Substitutions in a minibinder against a clathrin adaptor small subunit

The target is the small subunit of the clathrin adaptor complex from Ordospora.

Target sequence: MIKKIYGFSSSGETRLKRTYESSLSDEDIKEIVLSHVEKNIVDGKQMVVFNRFGDIFIAFVAENENGMYVLSLINNLMSIYDRFFSKVCELHFIYNFKETHLILDNYIVNGKCISSDAFEVIKQVECMR

Starting binder sequence: SLADDFDAMAVANANPQVGILYRDDDGNVWFIEVVLEPYDDDYYDATITTVKNGVETIKRQIVKKQ

All structures and binding effects described here come from computation rather than experiment.

1. The double substitution F31->E/E33->A, in the binder's second strand, is predicted to be strongly deleterious. In the starting design, which remains the baseline, F31 rests against target I32, H36 and F50, while E33 hydrogen-bonds to H36 and touches F50. The variant cannot be placed reliably on the target. Putting a charge on a largely nonpolar patch and removing a hydrogen-bonding group could each be responsible.

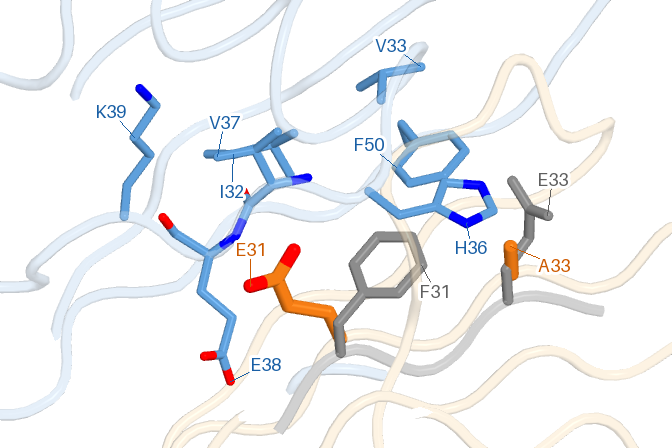
F31->E/E33->A overlaid on the baseline pose near target I32, H36 and F50, with old side chains gray, new ones orange and target residues blue. Only one of the repeated predictions is pictured each time, with dashes for its possible hydrogen bonds; the discussion ignores those that don't recur across predictions.

2. D5->E/L21->V, in the helix and first strand, is computed to be very unfavorable. Binder D5 touches target M68, whereas E5 finds no lasting partner. The shorter V21 keeps the backbone hydrogen bond to target V48 and the contact with I32, but exchanges I41 for V42. The binder shifts, separating its M9 from target M68 and its N15 from target N51. Neither substitution can be blamed alone.

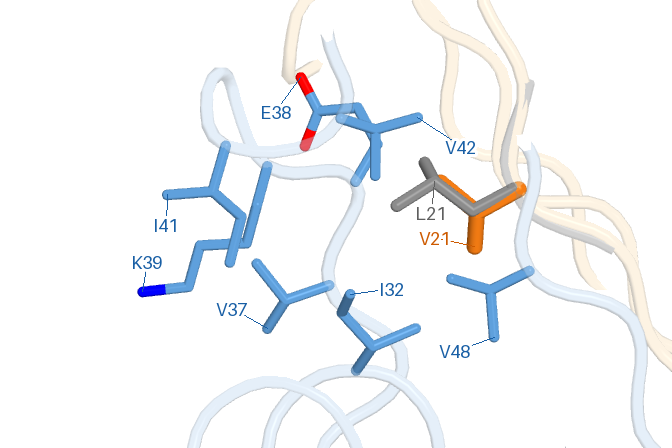
L21->V beside target I32, I41, V42 and V48.

3. For G19->V/F31->Y, in the first and second strands, the prediction is strongly deleterious. Baseline G19 pairs with the backbone of target F50, and F31 lies against that residue, but the variant has no dependable binding mode. A branched side chain in place of glycine may crowd the pairing, or the tyrosine hydroxyl may fit poorly.

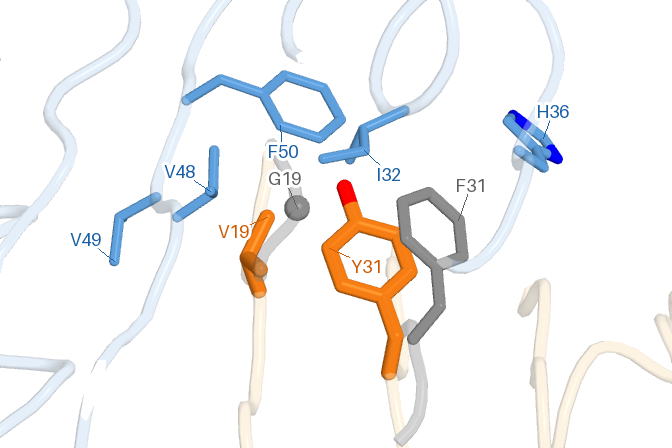
G19->V/F31->Y overlaid on the baseline pose, with target I32, H36, V49 and F50.

4. Q17->W, in the first strand, is computed to be unfavorable. Tryptophan preserves the backbone pairing and packing with target R52, but gives up glutamine's additional hydrogen bond to R52 and its contact with target F57. Either these losses or the bulk of the ring could explain the result.

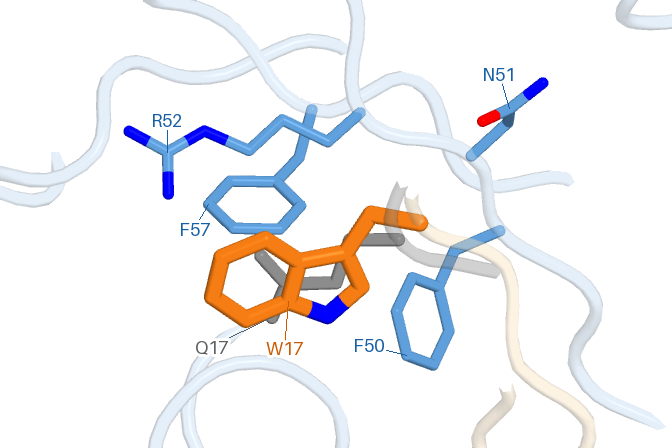
Q17->W with target F50, N51, R52 and F57.

5. P38->D, in the second strand, is predicted to be beneficial and enters the baseline. Neither residue makes persistent contact with the target. Elsewhere, binder F6 gains contact with target G67 and binder N13 with target N75, while binder E33 packs less against target H36. Any effect appears indirect, and the contacts do not establish its cause.

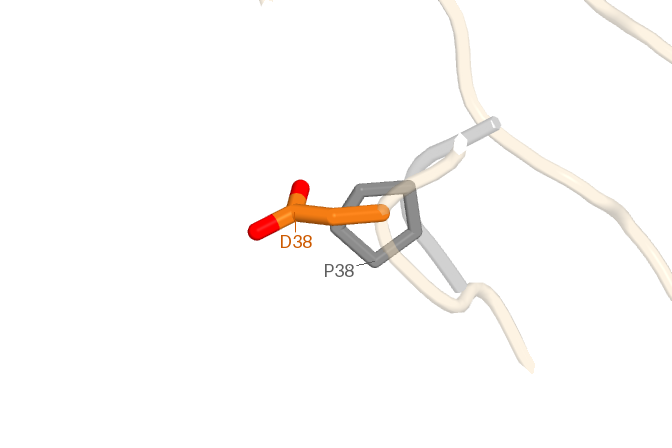
P38->D, with no target residue near enough to be drawn.

6. The first-strand substitution V18->S is computed to be unfavorable. Valine touches target N51 and L71, whereas the small, polar serine reaches only N51. Binder F6 also loses target V49 and G67, and binder N15 its hydrogen bond to target N75. Nonpolar packing against L71 probably helps seat the neighboring helix and loop.

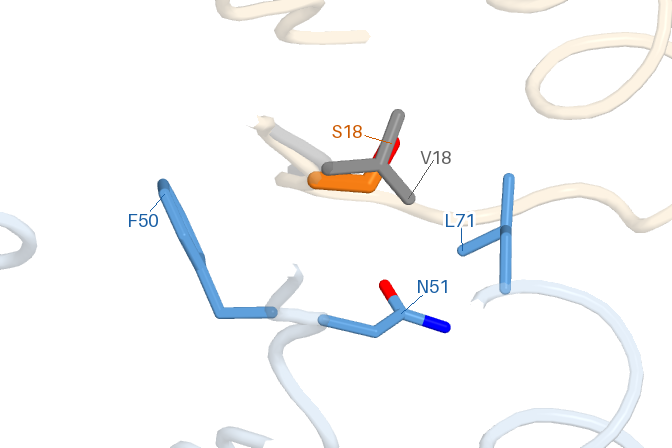
V18->S beside target F50, N51 and L71.

7. Together, D7->L/V51->K, in the helix and third strand, are predicted to be beneficial, and both are carried forward. Binder position 7 has no stable target contact before or after. Where V51 only grazes target E38, K51 lies against it and hydrogen-bonds to the backbone of target H36. A long, positive side chain beside an acidic loop residue is a plausible source of the gain, although this step does not isolate it.

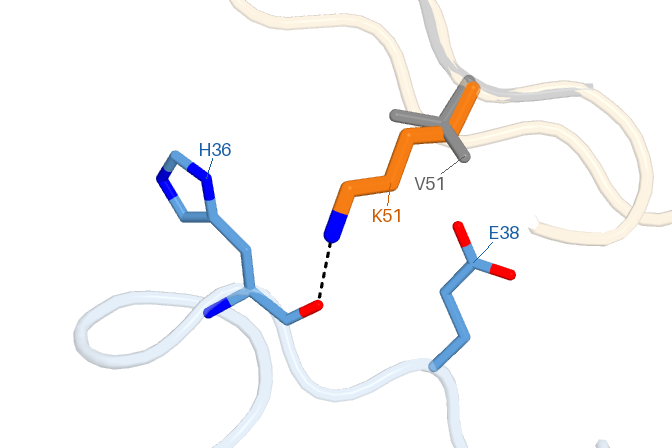
V51->K with target H36 and E38.

8. Q17->V, in the first strand, is predicted to be neutral and is not retained. Valine keeps the backbone pairing and packing with target R52 but loses the extra hydrogen bond and the contact with target F57. Binder N15 and V18 also stop packing against target N51. Since valine tolerates the same local losses as tryptophan, size becomes the likelier explanation for step 4.

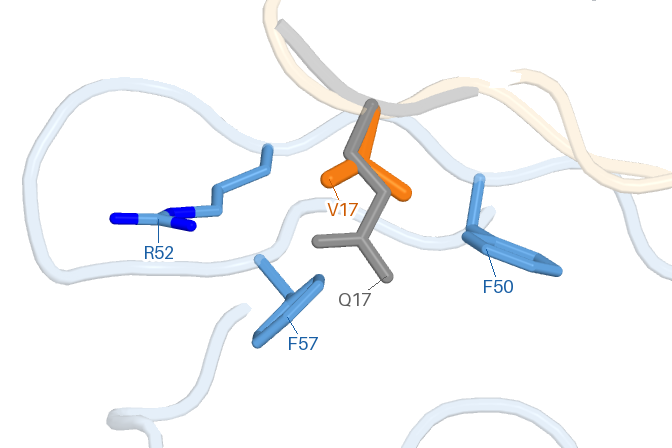
Q17->V near target F50, R52 and F57.

9. A large deleterious effect is predicted for I20->M, in the first strand. Isoleucine sits against target V49, and with methionine no credible complex emerges. Both are hydrophobic, so shape seems to matter: beta-branched isoleucine favors a strand conformation, while the longer, more flexible methionine may fit this site poorly.

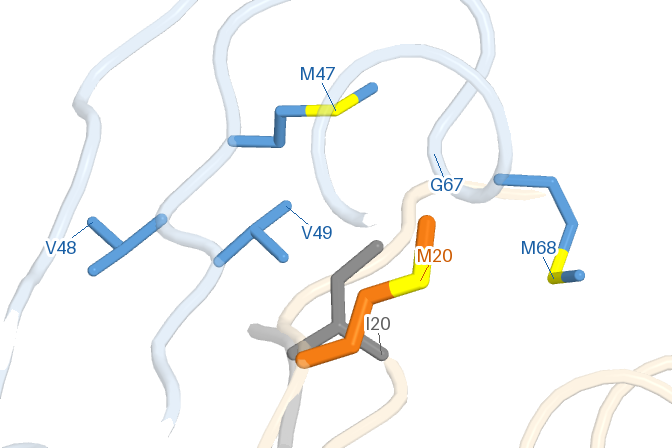
I20->M overlaid on the baseline pose, with target M47, V49, G67 and M68.

10. G19->S/I20->H, at adjacent first-strand positions, is computed to be highly unfavorable. The baseline pairs G19 with the backbone of target F50 and sets I20 against target V49, whereas the variant's placement is uncertain. Serine may crowd the pairing, and histidine brings polarity to a nonpolar contact. As in step 3, the cost of replacing glycine cannot be separated from that of the accompanying change.

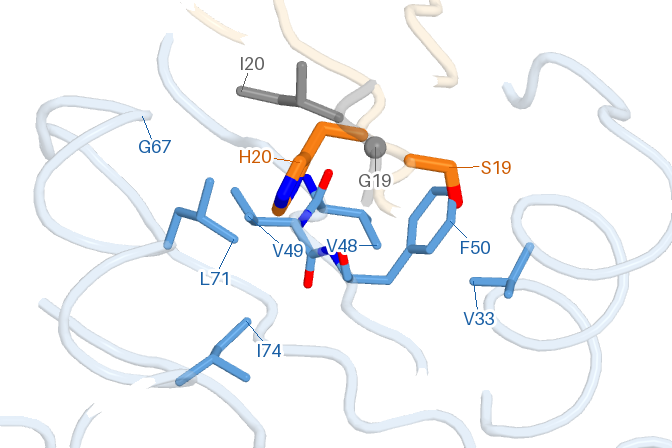
G19->S/I20->H overlaid on the baseline pose, with target V48, V49, F50 and L71.

11. On its own, the second-strand substitution E33->V is predicted to be strongly deleterious. Glutamate lies against target H36 and hydrogen-bonds to it. The valine side chain cannot form such a bond, and the variant has no well-defined docked position. This suggests that H36 needs a polar partner here, whose removal may also contribute in step 1.

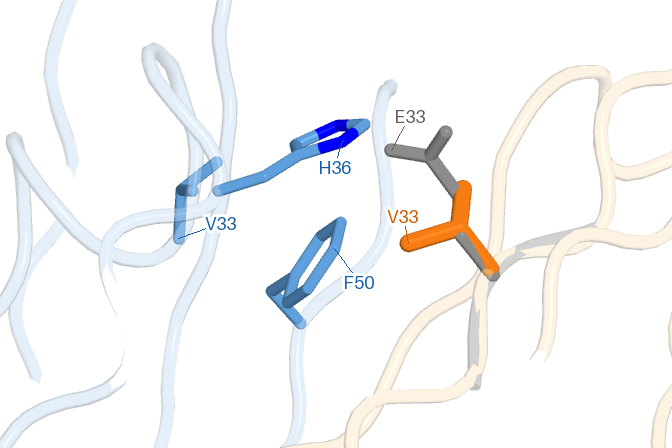
Binder E33->V overlaid on the baseline pose, with target V33, H36 and F50.

12. With Q17->I, in the first strand, predicted binding is essentially unchanged, and the baseline keeps glutamine. Isoleucine maintains the backbone pairing with target R52 and packs against both R52 and F57, lacking only glutamine's extra hydrogen bond. That bond again appears dispensable.

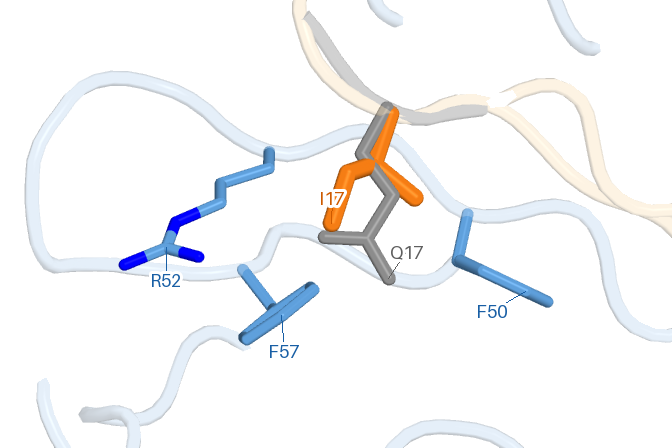
Q17->I beside target F50, R52 and F57.

13. The helix substitution N13->H is predicted to be neutral and is not adopted. Asparagine and histidine both rest against target N75, so this contact seems to accept either polar side chain.

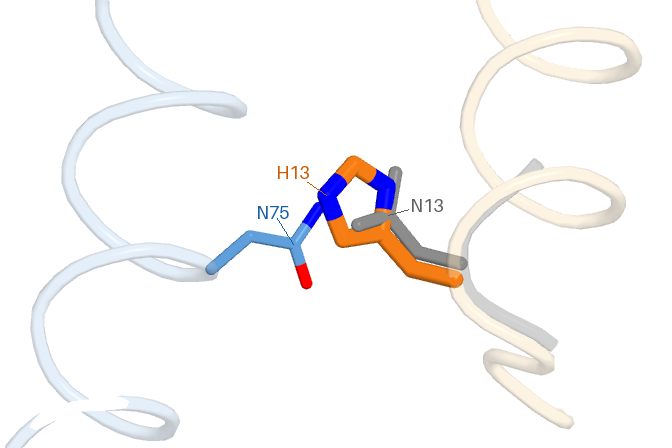
N13->H next to target N75.

14. N13->Q/K51->P, in the helix and third strand, is computed to be unfavorable. Q13 only brushes target N75, while P51 loses the hydrogen bond to the target H36 backbone and most of the contact with E38. Binder M9 also loses target S72, and binder N15 its hydrogen bond to target N51. Proline lacks lysine's reach and may distort the strand, though glutamine could share the cost.

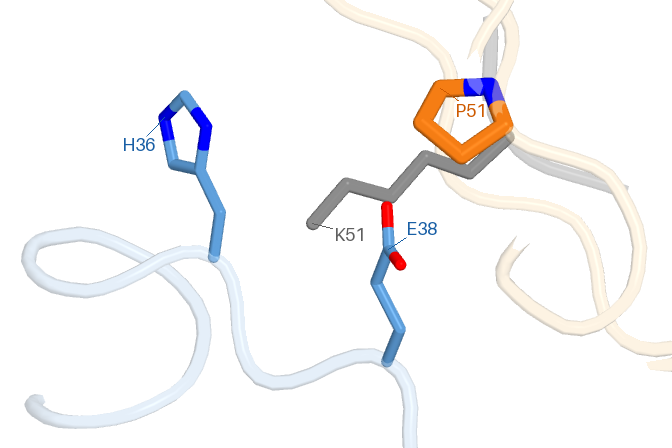
K51->P with target H36 and E38.

15. For L21->Y/K51->V, in the first and third strands, the computed effect is neutral, leaving the baseline in place. Y21 keeps leucine's contacts with target I32, I41 and V48, extends to E38 and K39, and hydrogen-bonds to the K39 backbone. V51 gives up lysine's contacts with target H36 and E38, and binder L2 leaves target M68. Gains and losses may cancel, but neither substitution is tested alone.

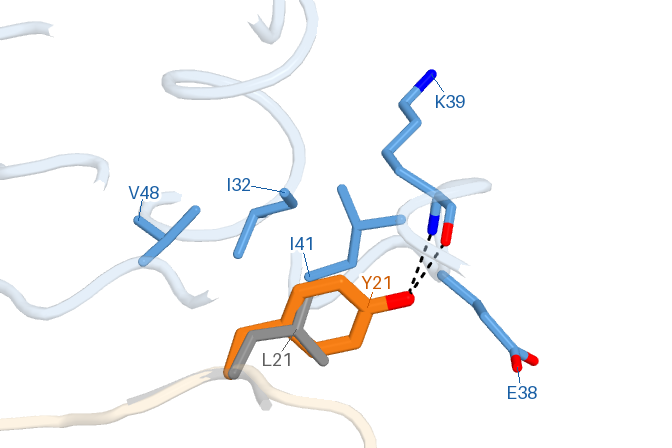
L21->Y among target I32, E38, K39, I41 and V48.

16. N53->M, in the loop after the third strand, is predicted to be deleterious. Both residues make only marginal contact with target E38, so the contacts do not explain the result. Asparagine may simply suit the loop's conformation better.

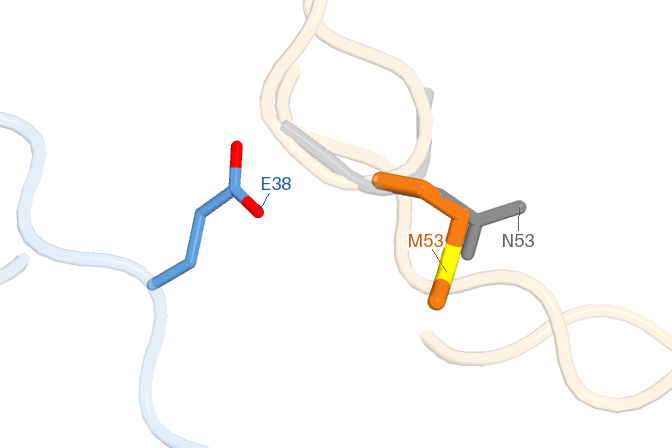
N53->M near target E38.

The best design is the baseline reached at step 7. It carries D7->L/P38->D/V51->K and is computed to be far more favorable than the starting design.

Final binder sequence: SLADDFLAMAVANANPQVGILYRDDDGNVWFIEVVLEDYDDDYYDATITTKKNGVETIKRQIVKKQ

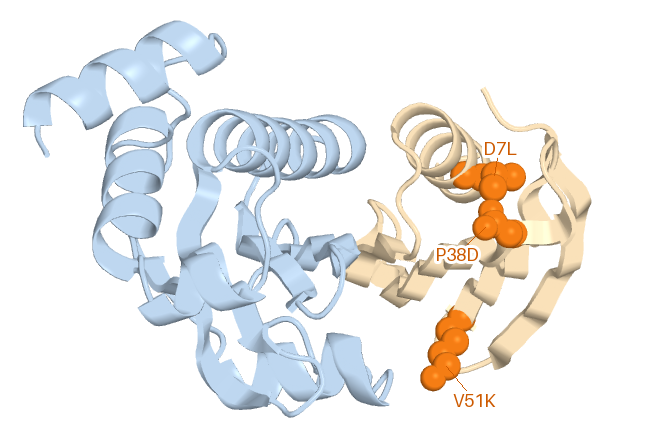
The final complex, with the target pale blue, the binder pale orange and the side chains of D7->L/P38->D/V51->K as orange spheres.

Against this target, the predictions favor a binder strand whose positions 17, 19 and 21 pair with the backbone of target R52, F50 and V48. Along it, they favor nonpolar V18 against target L71 and branched I20 against target V49. Glycine is the safest choice at binder position 19, although it is never replaced alone. Position 17 accepts glutamine, valine or isoleucine, and position 21 suits leucine or possibly tyrosine. Alongside the strand, binder F6 and M9 cover the nonpolar surface of target M68 and L71, though neither is varied.

Around target H36 and E38, the favored arrangement has phenylalanine at binder position 31, a hydrogen-bonding glutamate at 33 and probably lysine at 51. Aspartate at binder position 38 and asparagine at 53 are also preferred, for reasons the contacts leave open. The predictions argue against tryptophan at binder position 17, serine at 18 and methionine at 53, and most strongly, among single substitutions, against methionine at 20 and valine at 33.